# Mutational analysis of a nanobody against a STAS domain-containing protein

The target, a STAS domain-containing protein: MDYRATEANGQATLFFVGELDMAVGDRVGELLQQYGGRNQSVTVDFQGVSFVDSSGIGSLFFTTKELLAMGKQVEIVNVREEILDILGVLGFTEALGIAVGKVGETRV

The starting nanobody, numbered sequentially along its chain: QLQLVESGGGLVQAGGSMRLSCAASGTISVFEMGWHRQAPGKQRELVAKIFLGLIKYDDSVKGRFTISRDNTKNTVYLQMNSLKVEDTAVYYCAAPAFYDFGAAYWGQGTQVTVSS

Predicted structure:
């Protein structure tokens, strides 16, 4: 799993590339804590995420929940439909109450 | 609570085909299942994983193996074509145990032997 990050004006964007699974779940959680901890909001861009499993999603879930408890804003964008379906089955979006955007959606 | 039972292994000539099955039984639907294999003297490695319709293959089997799921039977299949001697291993079915790091349900394994 590779990543790229941008930061400006208390806003961070993390661009993940590859597969979100057990091998990288702890690293993804650490990056989210790092960038979310020092910013007011963080956007997680899933355009480059090709696969997820429950372990990787779990790491993302718990770290996002921690950031929300600290008063941070979190959103996820550019999620492939197949991955969005998985998040739906797991109740991810509903449990966290965050915005999760499908790839190809026009932001307003 | 979850049991995984593999079947379909055996002896096959190189270039041949074989289909493995993994039946999951229990009170909970299983959306994520995968196949791993362990060759003699080697570490267990991922072969293929399916999570709903999302599929991942190890590069060594891509194009030769196909993972599929029968949603009505809670069963996952591994179709193995163009088998090589290097595919000889014990094949294990696995499913995650809900956010327990390192925890998974494993089958007992099925031997696949590819002869030249």
């Amino acid at each position: 799993m590779d990543y790229r990050a941008t930061e400006a004006n208390g806003q961070a964007t993390l661009f993940f590339v590859g597969e979100l699974d057990m091998a990288v779940g702890d690293r993804v959680g650490e990056l989210l804590q790092q960038y979310g901890g020092r910013n007011q909001s963080v956007t997680v861009d899933f355009q480059g995420v090709s696969f997820v499993d429950s372990s990787g999603i779990g790491s993302l879930f718990f770290t996002t929940k921690e950031l929300l408890a600290m008063g941070k804003q979190v959103e996820i964008v550019n999620v492939r439909e197949e991955i969005l379906d998985i998040l739906g089955v797991l109740g991810f979006t509903e449990a966290l109450g965050i915005a999760v955007g499908k790839v190809g959606e026009t932001r307003v | 609570q979850l049991q995984l039972v593999e079947s379909g292994g055996g002896l096959v000539q190189a270039g041949g085909s074989m289909r493995l099955s993994c039946a999951a039984s229990g009170t909970i639907s299983v959306f994520e299942m995968g196949w791993h294999r362990q060759a003699p003297g080697k570490q267990r490695e991922l072969v293929a994983k399916i999570f709903l319709g999302l599929i991942k293959y190890d590069d060594s089997v891509k194009g030769r193996f196909t993972i599929s799921r029968d949603n009505t039977k809670n069963t996952v299949y591994l179709q193995m074509n163009s088998l090589k001697v290097e595919d000889t291993a014990v094949y294990y079915c696995a499913a995650p145990a809900f956010y327990d790091f390192g925890a998974a349900y494993w089958g007992q394994g099925t031997q696949v032997t590819v002869s030249s």

All structures and binding outcomes described here were predicted computationally rather than measured.

## L52V, P96N and Y99L

The predicted effect of L52V, P96N and Y99L on binding was positive, and this variant became the working design. In CDR2, valine preserved leucine's contacts with target I86 and V89. In CDR3, position 96 still only grazed target S54, whereas position 99 exchanged a marginal contact with target L90 for packing against F61 and F62. Contacts also shifted elsewhere, so no single mutation could be credited.

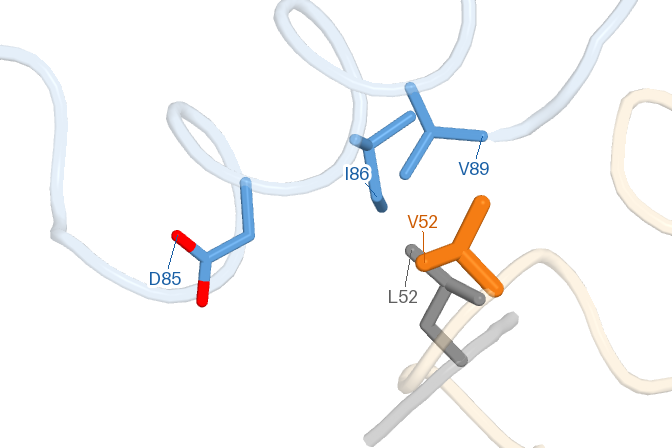
L52V near target D85, I86 and V89, with the old side chain gray, the new one orange and target residues blue. Dashes in these pictures mark polar contacts in a single prediction; some don't hold up in repeat predictions, and the text doesn't count them.

## V30L, E32R and K56M

When the binder took on V30L, E32R and K56M, its predicted engagement was severely impaired. No reliable binding pose emerged. Previously, CDR1 residues V30 and E32 had rested against target L90 and S54, respectively, and K56 in CDR2 had formed a salt bridge with target E19, which methionine cannot make. Although binder E32 lay near the similarly charged target D53, reversing its charge brought no evident benefit in this combination.

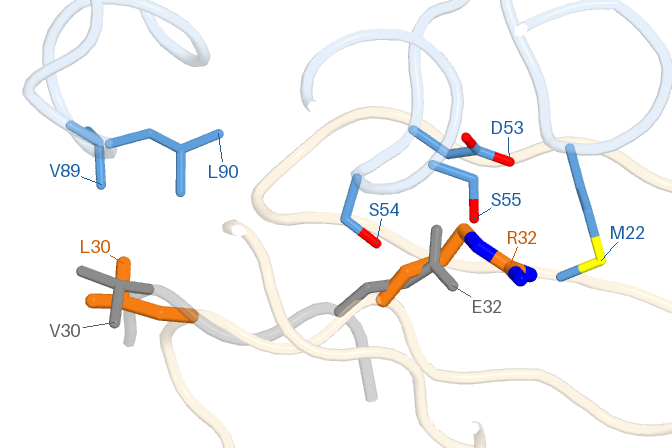
E32R and V30L with target D53, S54, V89 and L90.

## F98L and L99I

Per the model, binding after F98L and L99I moved sharply downward. Binder F98, in CDR3, had spanned the helical target residues S54, I57, G58, F61 and L90; leucine reached only I57, G58 and L90. Binder I99 kept target F62 but also lost F61, suggesting that the pair covered this largely hydrophobic surface less well.

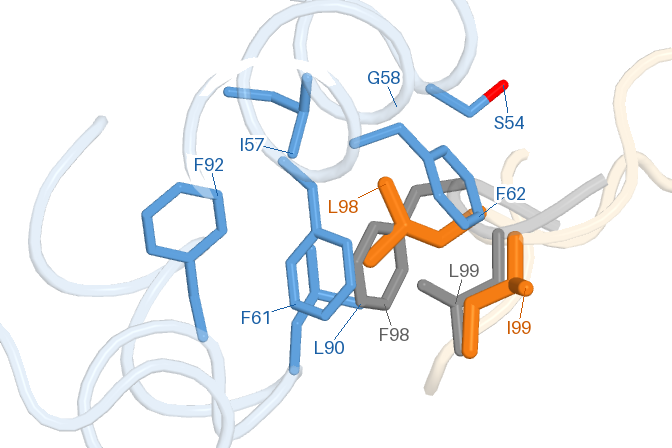
F98L and L99I with target I57, G58, F61, F62 and L90.

## V30T and I55T

Following V30T and I55T, the target was predicted to be bound better, and both mutations entered the working design. Binder T30, similar in shape to valine, still lay against target L90, while position 55 in CDR2 remained at the fringe of target F51. Both sites became more polar, but the contacts did not explain the gain.

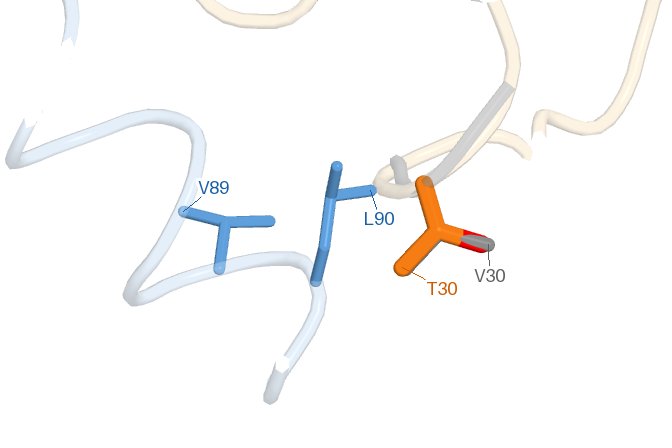
V30T beside target V89 and L90.

## L54V and F101L

The variant carrying L54V and F101L was computed to bind about as strongly as the working design and was not adopted. In CDR2, V54 retained contact with target F51 and I86, as L101 in CDR3 did with target G58 and F62. Smaller hydrophobic side chains apparently sufficed at both sites.

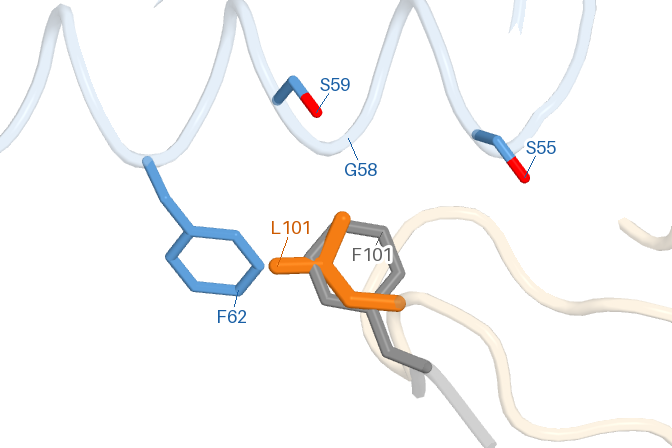
F101L with target S55, G58, S59 and F62.

## F51L and F101P

Modeling suggested that, upon F51L and F101P, the binder gained affinity, and both were carried forward. Leucine at CDR2 position 51 kept target D53, I86 and L90 while giving up target V52 and S54. Binder P101 merely brushed target F62, where phenylalanine had covered G58 and F62. Meanwhile, binder F98 newly reached target F92, so the reduced bulk may have let its ring settle more favorably.

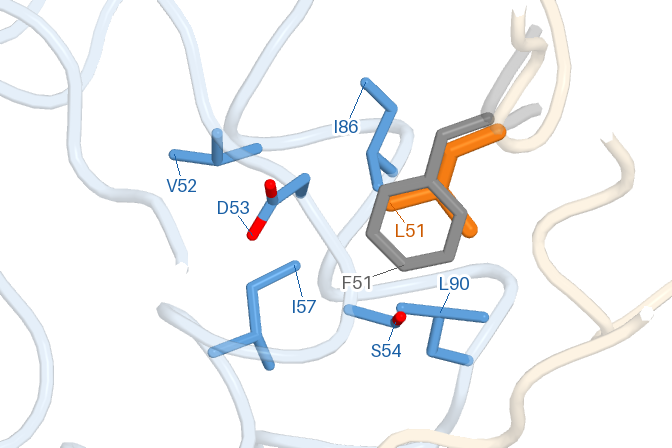
F51L with target V52, D53, S54, I86 and L90.

## V52I, L54D and F98Y

Together, V52I, L54D and F98Y had a strongly negative effect on predicted binding. Binder L54 had contacted target F51, V52 and I86, whereas aspartate scarcely met target F51, consistent with a charge being unsuited to this nonpolar patch. Binder I52 traded target I86 for L90, and binder L51 lost both. Tyrosine at 98 gained a backbone-to-backbone hydrogen bond with target G58 but lost F61 and F92.

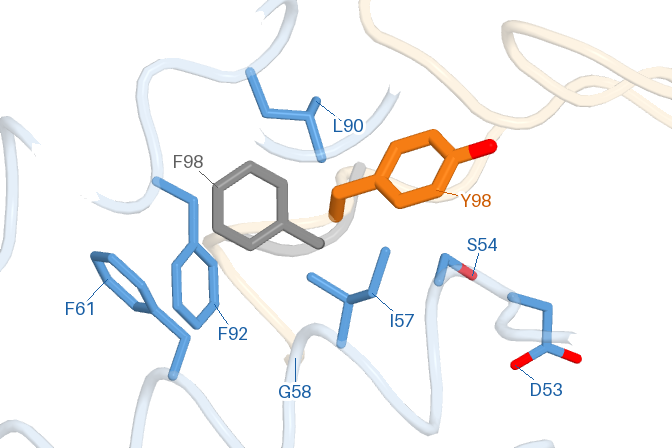
F98Y with target D53, S54, G58, F61 and F92.

## F98I and L99I

With F98I and L99I, engagement was expected to be greatly impaired. Binder I98 retained target S54, I57 and L90 but lost G58, F61 and F92. Although binder I99 added target L90 and F92, this apparently did not compensate, and binder K49 and L51 also lost packing contacts.

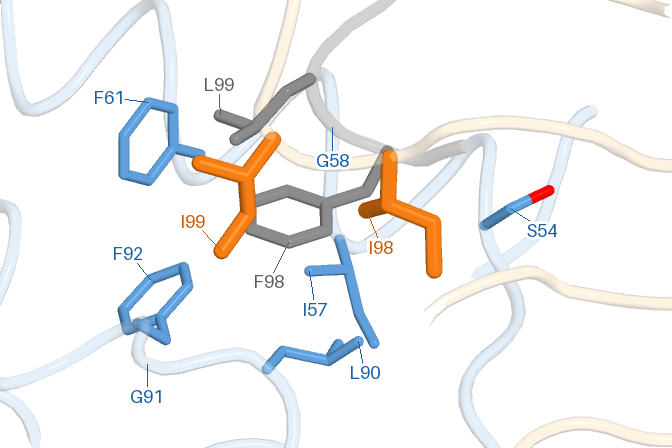
F98I and L99I with target I57, F61, L90 and F92.

## E32A and F98Y

In the model, binding after E32A and F98Y fell far below that of the working design. The binder could not be placed with confidence. Alanine removed the carboxylate of binder E32, which had hydrogen-bonded to the side chain and backbone of target S54, while tyrosine added a hydroxyl to a ring in mostly nonpolar surroundings. Either could have contributed.

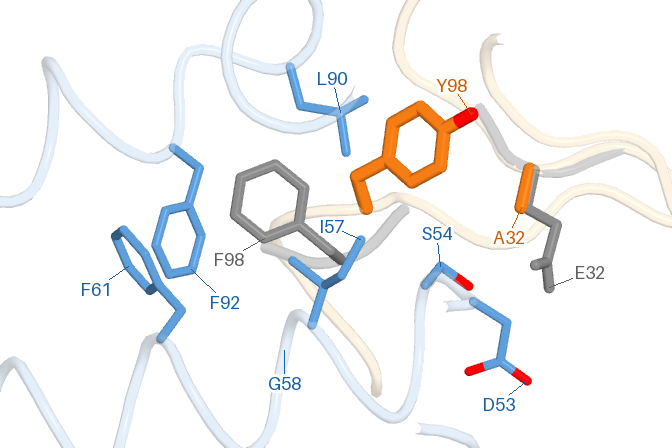
F98Y and E32A, laid onto the earlier design's pose, with target D53, S54, F61 and F92.

## E32F, L99I and P101V

Following E32F, L99I and P101V, the target was predicted to be bound much less well. With no dependable pose, new contacts could not be assigned. Binder L99 had adjoined target F61, and binder P101 had been peripheral. A plausible cause was that phenylalanine could not reproduce glutamate's hydrogen bonds to target S54.

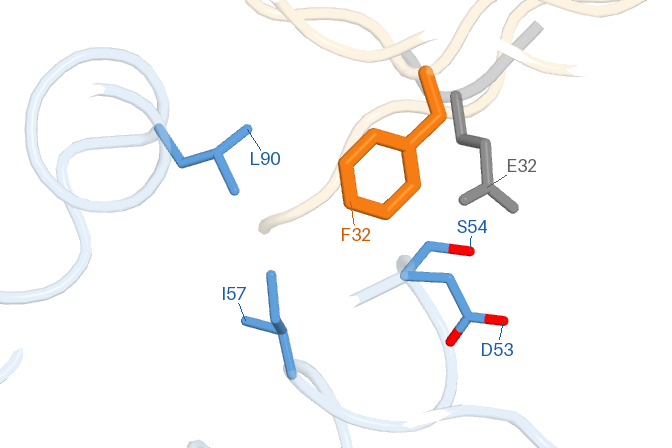
E32F with target D53, S54, I57 and L90.

## T30V, F98I and P101Y

On evaluation, the T30V, F98I and P101Y variant bound far more weakly in the model. Binder I98 again missed target G58, F61 and F92, and binder positions 30 and 51 loosened their hold on target L90. The closer contact of binder Y101 with target F62 seemed insufficient to offset these losses.

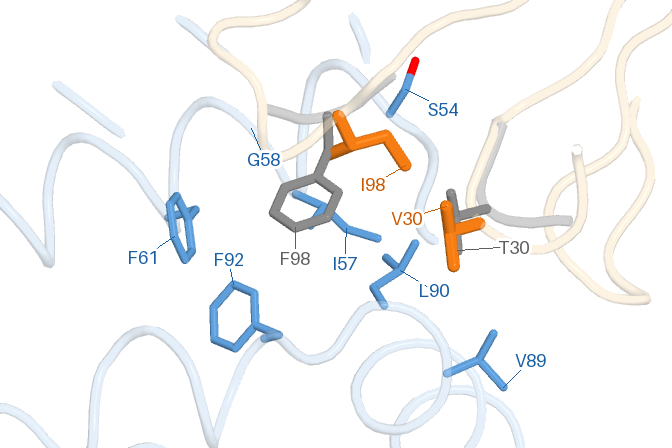
F98I and T30V with target I57, F61, V89, L90 and F92.

## F98S and L99W

Modeling indicated that F98S and L99W cost the binder affinity, though less than the earlier variants at position 98 had. Serine contacted only target S54, but binder W99 extended beyond target F61 to I57, L90 and F92. Its large ring may have partly replaced the missing phenylalanine.

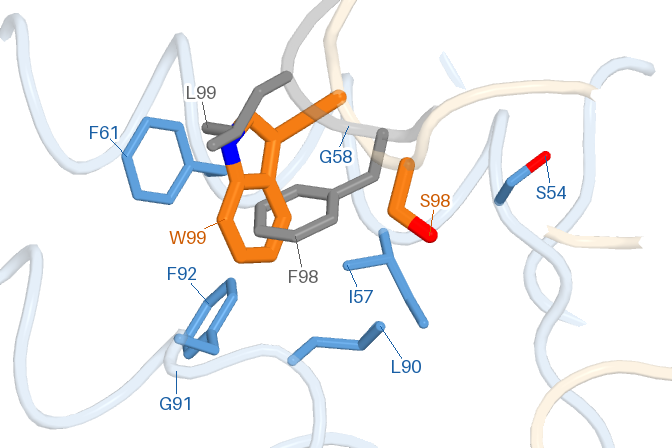
F98S and L99W with target S54, I57, F61, L90 and F92.

## E32K and L51I

The computed effect of E32K and L51I on binding was strongly negative. The model found no convincing arrangement of the complex. Lysine, like arginine, might have complemented target D53, but probably could not replace glutamate as a hydrogen-bond acceptor for S54. Isoleucine's branching may also have disturbed the fit of binder position 51 against target D53, I86 and L90.

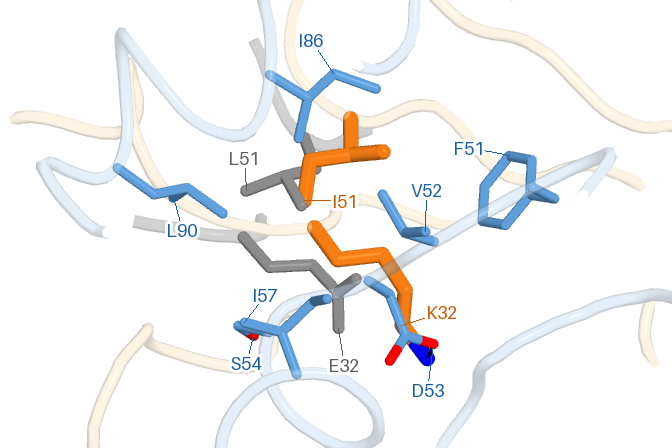
L51I and E32K with target D53, S54, I86 and L90.

## V52I, F98I and P101F

Once the binder acquired V52I, F98I and P101F, its predicted engagement was much poorer. Binder I52 preserved the contacts with target I86 and V89, and binder F101 regained target F62. The visible loss was again at position 98, where isoleucine failed to reach target G58, F61 and F92, making it the likeliest cause.

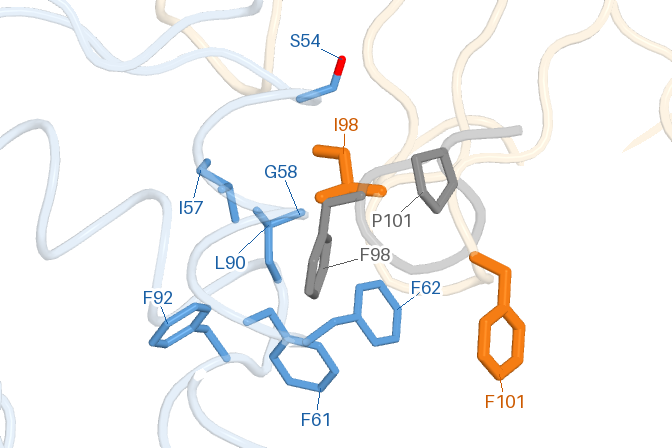
F98I and P101F with target G58, F61, F62 and F92.

## T30W and L51V

According to the model, binding dropped steeply after T30W and L51V. The bulky binder W30 met target V89 instead of L90, and the shorter V51 also lost target L90. Binder F98 separated from target G58 and F61, and binder L54 from target V52, suggesting that the altered sizes had unsettled the wider interface.

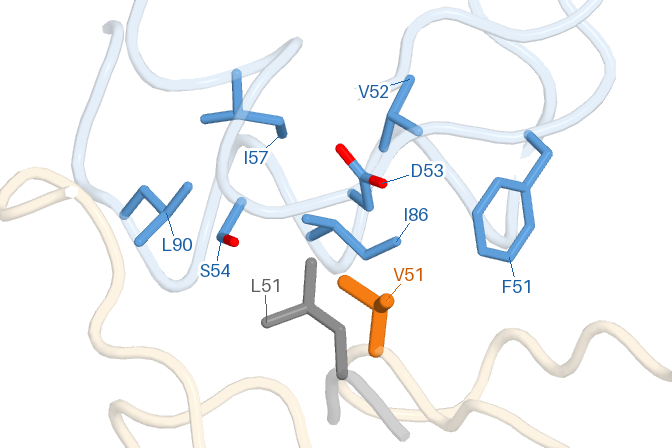
L51V with target V52, D53, I86 and L90.

## F31Y, A97S and L99Y

Following F31Y, A97S and L99Y, the target was predicted to be bound about as well as by the working design, which was retained. Binder position 31 still made no stable contact, position 97 only skimmed target S54, and Y99 lay against target F61 as leucine had. The added hydroxyl groups appeared to be tolerated.

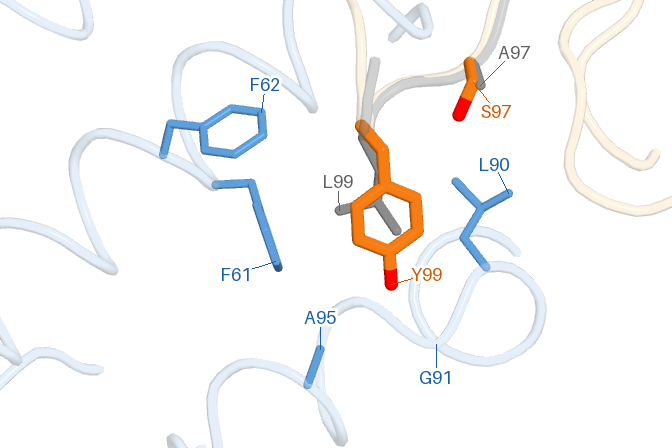
L99Y and A97S with target F61, F62 and L90.

## The final design and the target's preferences

The best design carried V30T, F51L, L52V, I55T, P96N, Y99L and F101P, and was predicted to bind far better than the starting nanobody, with a confidently modeled interface.

Final sequence: QLQLVESGGGLVQAGGSMRLSCAASGTISTFEMGWHRQAPGKQRELVAKILVGLTKYDDSVKGRFTISRDNTKNTVYLQMNSLKVEDTAVYYCAANAFLDPGAAYWGQGTQVTVSS

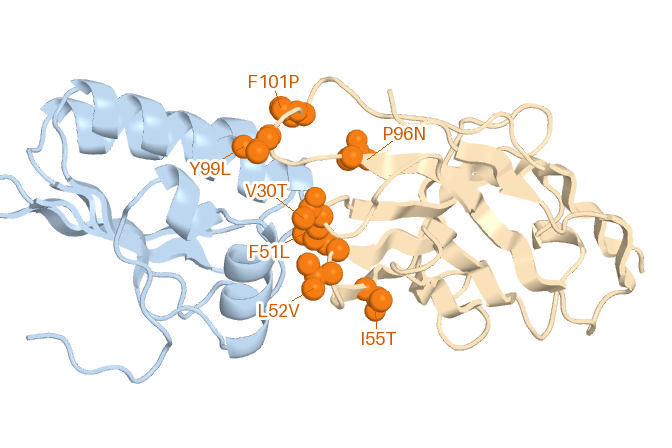
The final complex, with the target pale blue, the binder pale orange and side chains that differ from the start as orange spheres.

The predictions favored phenylalanine at binder position 98, spread across target S54, I57, G58, F61, L90 and F92, and glutamate at binder position 32, hydrogen-bonded to target S54 despite the nearby D53. Every variant replacing either fared worse, although each also carried other mutations. Binder K49 and K56 supplied salt bridges to target D53 and E19, respectively, but neither was tested alone.

Around these residues, the model favored moderately sized binder side chains: T30 against target L90, and aliphatic L51, V52 and L54 over the hydrophobic surface formed by target F51, V52, I86, V89 and L90. Binder position 99 accepted leucine or tyrosine against target F61, and position 101 needed no large side chain. The predictions argued against replacing binder E32 or F98 and, more tentatively, against aspartate at 54, isoleucine at 99, or a bulky residue at 30 paired with a shortened one at 51.